User: The target is a PqqA binding protein from Pseudomonadota: MIVEDAVPRLGAGVKFRFDKVRDAWVLLAPERLFQPDEIAVEILKLVDGARTIASIADTLASRFEAPRELILTDVVTLLQDLADKGVIRL

The starting design is a 79-residue minibinder: MLELAKILYEEIYPKKEIVKDAAIRYKKAEREAKEAGDYGDEVKEFFSKKLTPLFFILLGYRSMLYTLKAFIEEEEAKQ

The two are predicted to dock like this:
Amino acid sequence: MIVEDAVPRLGAGVKFRFDKVRDAWVLLAPERLFQPDEIAVEILKLVDGARTIASIADTLASRFEAPRELILTDVVTLLQDLADKGVIRL
Amino acid sequence: MLELAKILYEEIYPKKEIVKDAAIRYKKAEREAKEAGDYGDEVKEFFSKKLTPLFFILLGYRSMLYTLKAFIEEEEAKQ
């Protein structure tokens, strides 16, 4: 179970970059390429190995003027899915 | 009810895609403005005003779709 105090980071060998050919942000893993949706991109921009999930949720809730619980649920769901795929470390 | 959840999932998904496509178009235009050096405070505010509600709506749709999918999977597992 993911907790708000967890500090997410990109998995080993994983890069989050803007791909000019695709005109999109991508996650580059050793064996796969992932193209996150527009919301996932905003979450991943805040994944730096220093911010807690709580801090990410607070920042996005303020920025998008959205309920914190909605943001937190979305962030946790995304990060758990990416962690299951080996792209994010918690 | 399982059947209702499936109907709602199928009805919501295309609406989410419509809003996603609009957000993509604004994000593309915003990147182009930045690359052209035309991203002063007024341009930044314009894009913020357009994108903030679109991202809020997208969050709502993603939450609804996640909840419906989890419910469907849970109910089907009982069968």

How does it sit on the target?

Expert: All structures and binding effects described here are computed predictions, not measurements. The binder presents two helices. On helix 2, F55, F56, L58 and L59 cover a hydrophobic patch that includes target I39, F64, L70 and I71. Binder R62 forms salt bridges with target D37 and D74, and binder Y66 rests on target T77. On helix 1, I24 touches target E38, while binder K27 and R31 pair with target E42 and D23, respectively.

User: Treating the best design so far as the incumbent, classify S63->E: enhancing, neutral or detrimental?

Expert: Detrimental to predicted affinity. S63, on binder helix 2, only grazes target L70. The variant has no reliable pose, but a plausible cause is repulsion between the glutamate and nearby target D74.

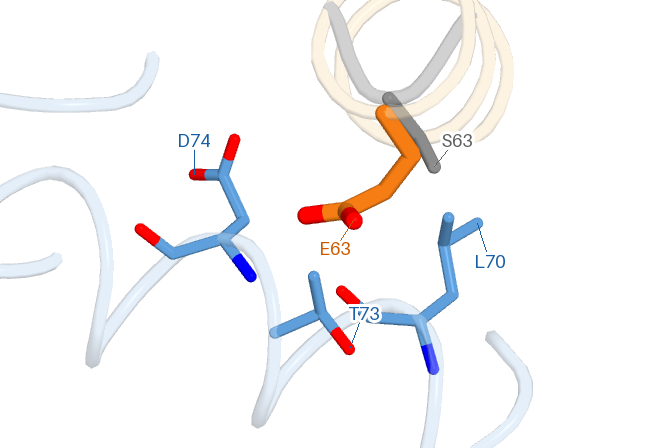
S63->E is overlaid on the incumbent's pose, with the old side chain gray, the new one orange, and target L70, T73 and D74 blue. In every panel, a dashed line is a polar contact in that particular model; a bond that most other predictions lack is treated as absent in the text.

User: How does R62->N change affinity?

Expert: The prediction is that it lowers it. Asparagine is neutral and shorter than arginine, so it cannot reproduce the salt bridges to target D37 and D74. That loss probably matters, though the new contacts are uncertain.

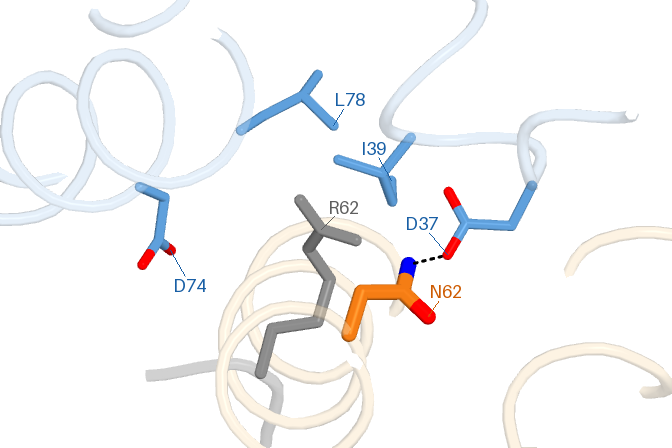
R62->N is shown with target D37, I39, D74 and L78.

User: Determine whether binding rises after F55->Y.

Expert: No, predicted binding falls. Binder F55 nestles among target E38, I39, E42 and F64. An added hydroxyl may crowd that site or be costly to bury, but the variant cannot be placed with confidence.

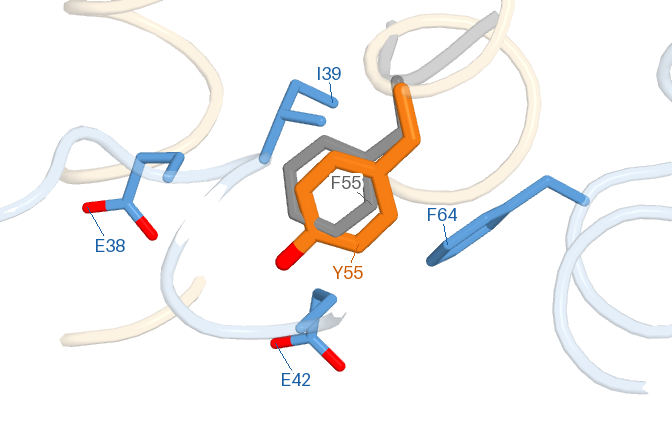
F55->Y is overlaid on the incumbent's pose beside target E38, I39, E42 and F64.

User: State whether R62->H is favourable or unfavourable.

Expert: Unfavourable, as modelled. Histidine's placement is unresolved, but being shorter and mostly uncharged, it seems ill suited to spanning two target carboxylates as arginine does.

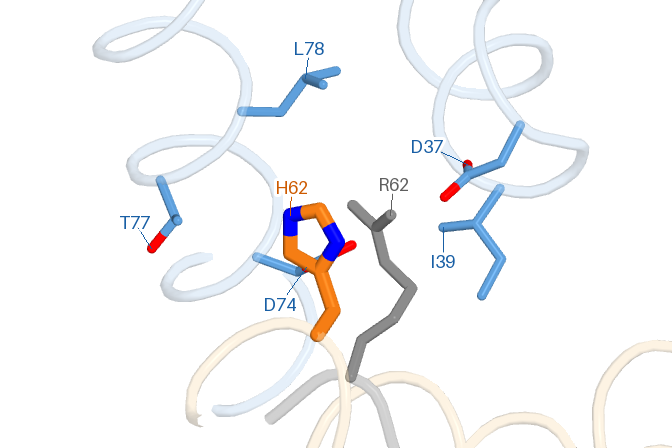
R62->H appears with target D37, I39, D74 and T77.

User: Does R62->A make this a weaker binder?

Expert: Yes, it is predicted to be weaker, so the starting design remains the incumbent. No dependable pose emerges, but a methyl group presumably gives up both salt bridges and much of the packing against target I39.

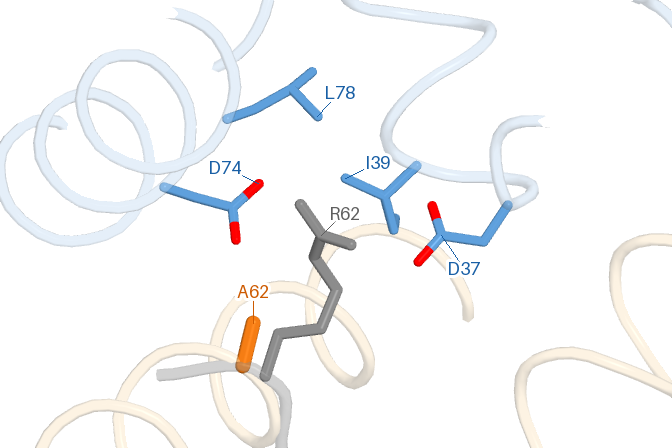
R62->A is overlaid on the incumbent's pose near target D37, I39 and D74.

User: Is A23->I enhancing, neutral or detrimental?

Expert: Enhancing in the prediction, and this variant becomes the incumbent. A23, on binder helix 1, makes no lasting contact, whereas isoleucine reaches target E38. The extra packing probably helps, since even glutamate has methylene groups for a nonpolar neighbour to lean on.

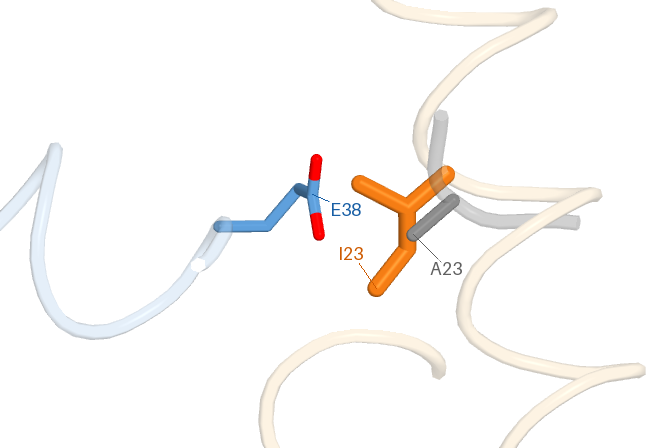
A23->I is shown beside target E38.

User: What does R62->G do to affinity?

Expert: It lowers computed affinity sharply. Glycine removes the side chain that bridges target D37 and D74, and may also loosen binder helix 2. Without a trustworthy pose, that explanation remains an inference.

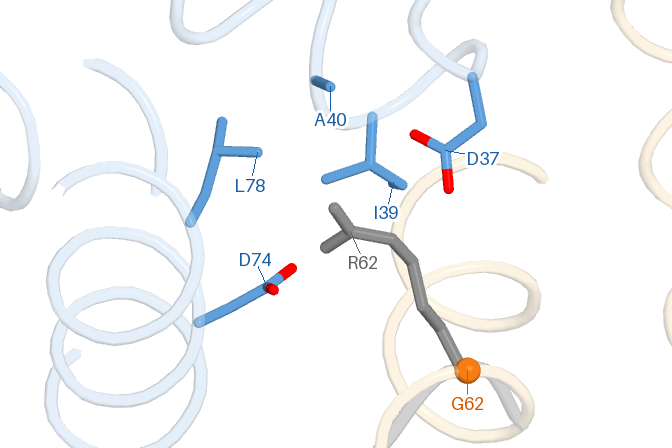
R62->G is overlaid on the incumbent's pose near target D37, I39, A40 and D74.

User: Does binding rise after F55->V?

Expert: No, it is expected to fall. Valine's contacts are uncertain, but its short, branched side chain probably cannot fill the space the ring occupies between target I39 and F64.

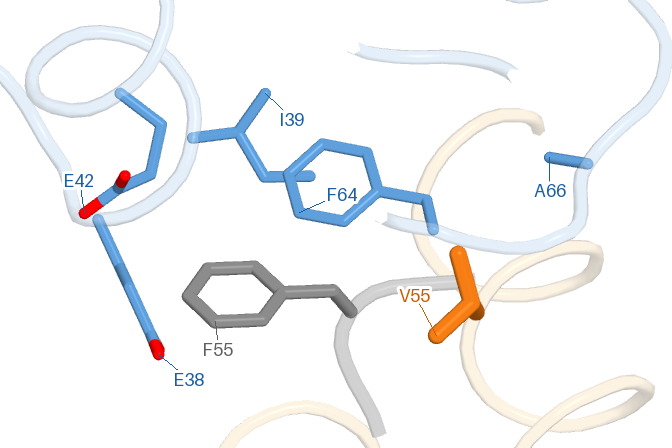
F55->V appears with target E38, I39, E42 and F64.

User: Is Y66->L favourable or unfavourable?

Expert: Strongly unfavourable for predicted binding. Binder Y66 lies against target T77, and leucine may lack the reach and flat surface to replace it. The variant has no settled pose, and that contact alone hardly explains so large a drop.

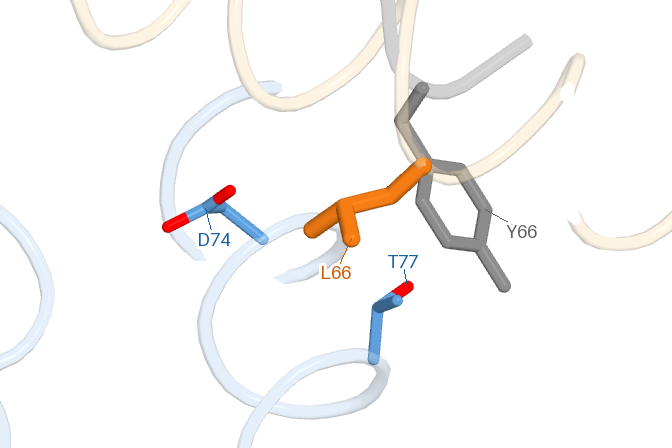
Y66->L is shown with target D74 and T77.

User: Does I24->T/K28->R weaken the binder?

Expert: It is predicted to strengthen it, and both helix 1 changes carry forward. Binder I24 only packs against target E38, while threonine offers it a hydrogen bond. At binder position 28, lysine and arginine both form a salt bridge with target D23. The hydrogen bond is a plausible source of the gain, but this variant cannot separate the two changes.

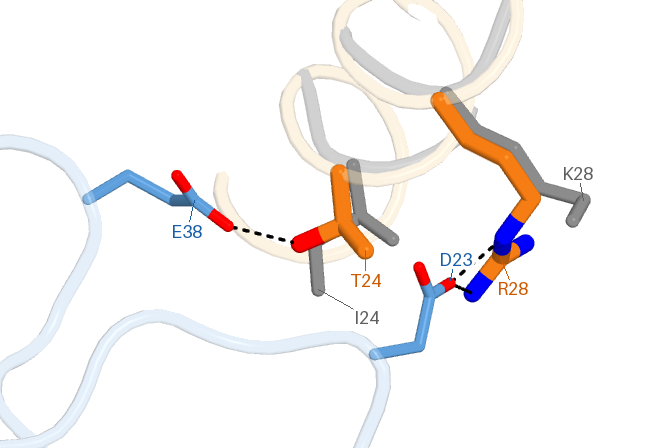
I24->T/K28->R is shown with target D23 and E38.

User: Classify the effect of F56->Q on affinity.

Expert: Strongly enhancing, as computed, giving a new incumbent. Binder F56 rests on target A66 and P67; glutamine instead hydrogen-bonds to the backbone of target F64 and E65. Backbone groups left available where a helix ends may suit an amide better than a ring. Neighbours shift too: binder L59 trades target L70 for F64, binder Y66 gains target D74, and binder T52 loses target F64.

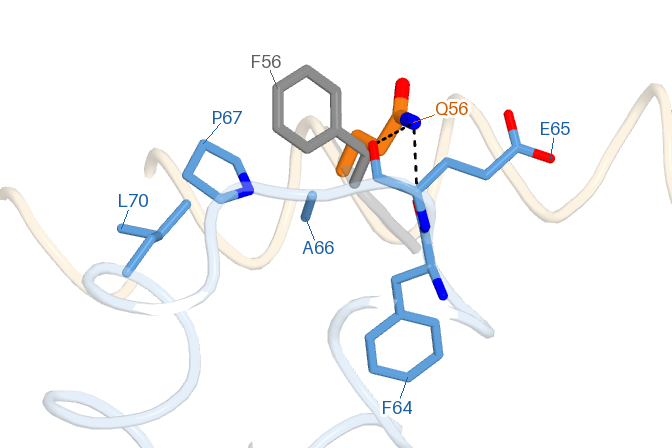
F56->Q appears with target F64, E65, A66 and P67.

User: How does L59->K change affinity?

Expert: It greatly lowers predicted affinity. Binder L59 sits among target I39, F64, I71 and D74. Lysine yields no reliable pose; burying its charge in this largely hydrophobic site probably costs more than pairing with target D74 could repay.

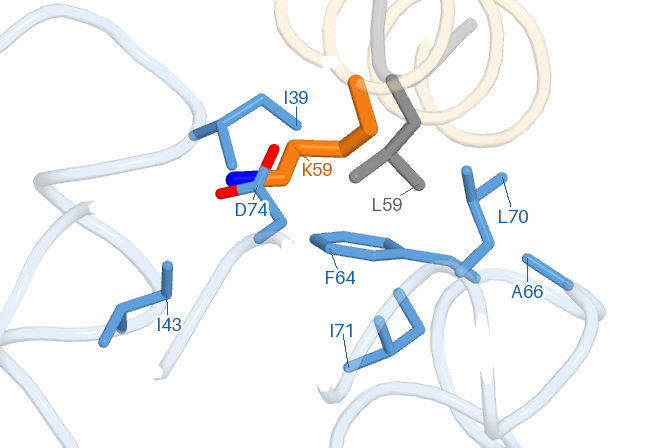
L59->K is overlaid on the incumbent's pose among target I39, F64, I71 and D74.

User: Determine whether binding rises after K20->N.

Expert: Yes, modelled binding rises substantially, and the change is kept. K20, on binder helix 1, only brushes target D37 and E38. Asparagine packs against both and hydrogen-bonds to the backbone of target E38, suggesting that a short amide fits here better than a long, flexible cation. Binder K16 also gains packing and a salt bridge with target D37, and binder K27 settles against target E38.

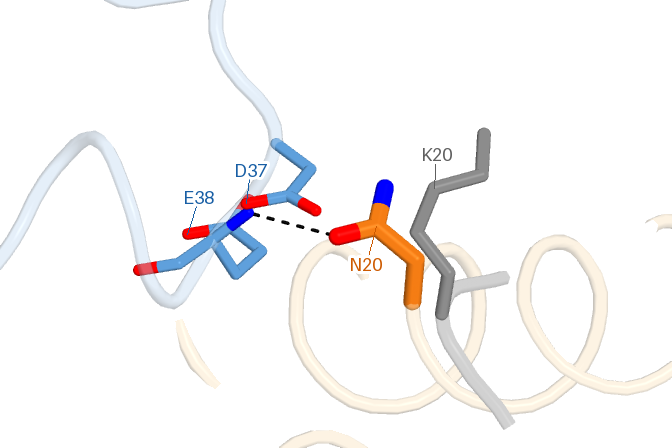
K20->N is shown beside target D37 and E38.

User: State whether F55->M is favourable or unfavourable.

Expert: Neither; it looks neutral in the prediction, so the incumbent keeps F55. Methionine retains target E38, I39 and F64 but loses E42, while binder L58 picks up target E38. A long, flexible nonpolar chain apparently replaces the ring better than valine or tyrosine does.

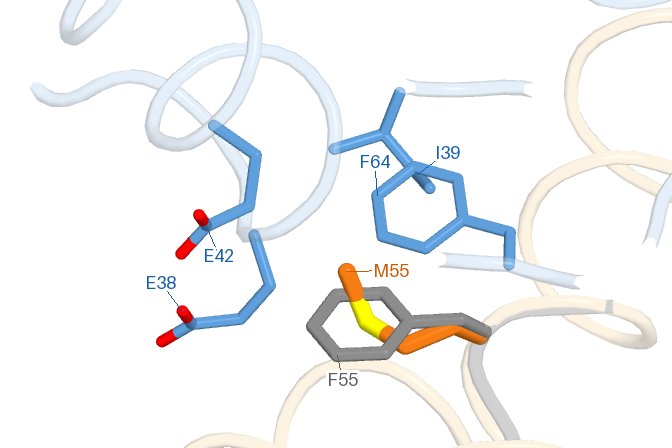
F55->M appears with target E38, I39, E42 and F64.

User: Would K27->L make it a weaker binder?

Expert: Not weaker, just about equivalent as modelled, and binder K27 stays. Leucine keeps the packing against target E38 but loses the salt bridges to target E38 and E42. It also removes a positive charge near target K45, so lost attraction and relieved repulsion may cancel.

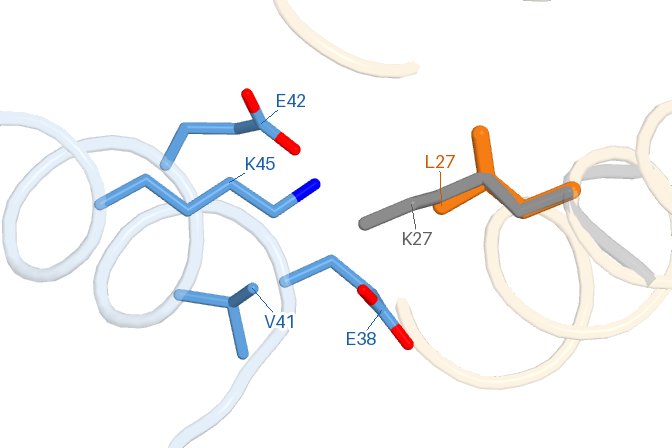
K27->L is shown with target E38, V41, E42 and K45.

User: Classify R28->K: enhancing, neutral or detrimental?

Expert: Neutral for predicted affinity, so binder R28 remains. Either residue pairs with target D23. This reversal suggests that I24->T supplies the gain of the earlier double change, although the surrounding design now differs.

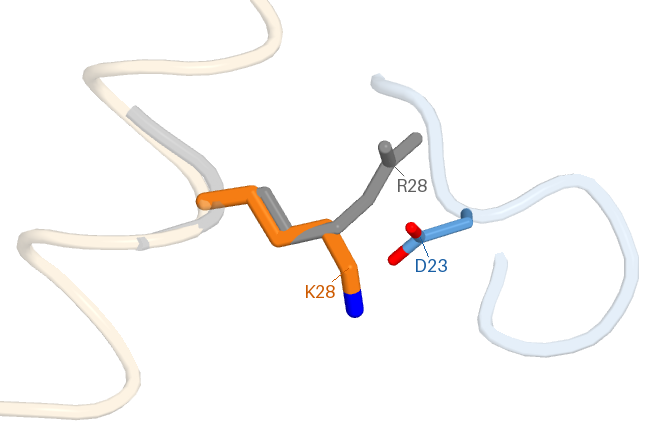
R28->K is shown beside target D23.

User: How does L59->I affect affinity?

Expert: It leaves computed affinity about unchanged, and the incumbent keeps L59. Isoleucine holds on to target I39, F64 and I71, and exchanges target D74 for L70. The site seems to accept either hydrophobic shape, in contrast to charged lysine.

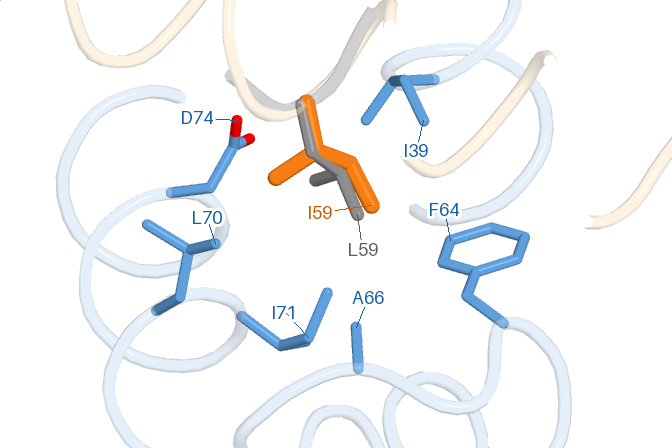
L59->I appears with target I39, F64, L70, I71 and D74.

User: Which design is best overall, and what does this target want from a binder?

Expert: The best carries K20->N/A23->I/I24->T/K28->R/F56->Q, with a confidently modelled interface and far better predicted binding than the start.

Its sequence is: MLELAKILYEEIYPKKEIVNDAITRYKRAEREAKEAGDYGDEVKEFFSKKLTPLFQILLGYRSMLYTLKAFIEEEEAKQ

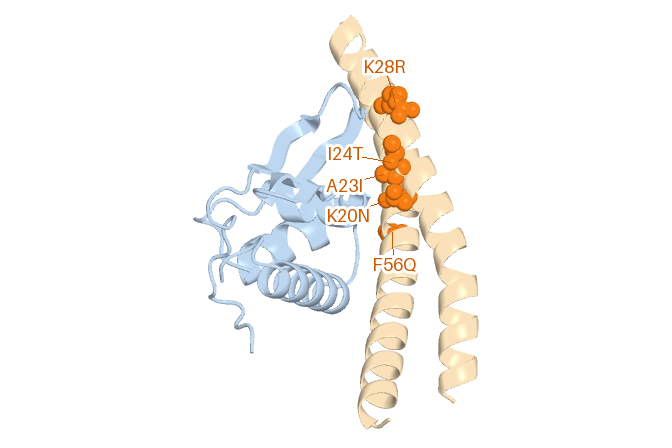
The whole final complex shows the target in pale blue, the binder in pale orange, and side chains that differ from the start as orange spheres.

The predictions favour a hydrophobic centre on binder helix 2, with phenylalanine or methionine at 55 and leucine or isoleucine at 59 covering target I39 and F64. Around it, they favour binder R62 bridging target D37 and D74, binder Y66 against target T77, and binder Q56 bonding to the backbone of target F64 and E65.

On helix 1, they favour surrounding target E38 with a short amide at binder position 20, a larger nonpolar group at 23 and a hydroxyl at 24. Lysine or arginine serves at binder position 28, opposite target D23, while the charge at binder position 27 appears dispensable.

They argue against shorter, uncharged replacements for binder R62, and against tyrosine or valine at binder position 55, lysine at 59, glutamate at 63 and leucine at 66.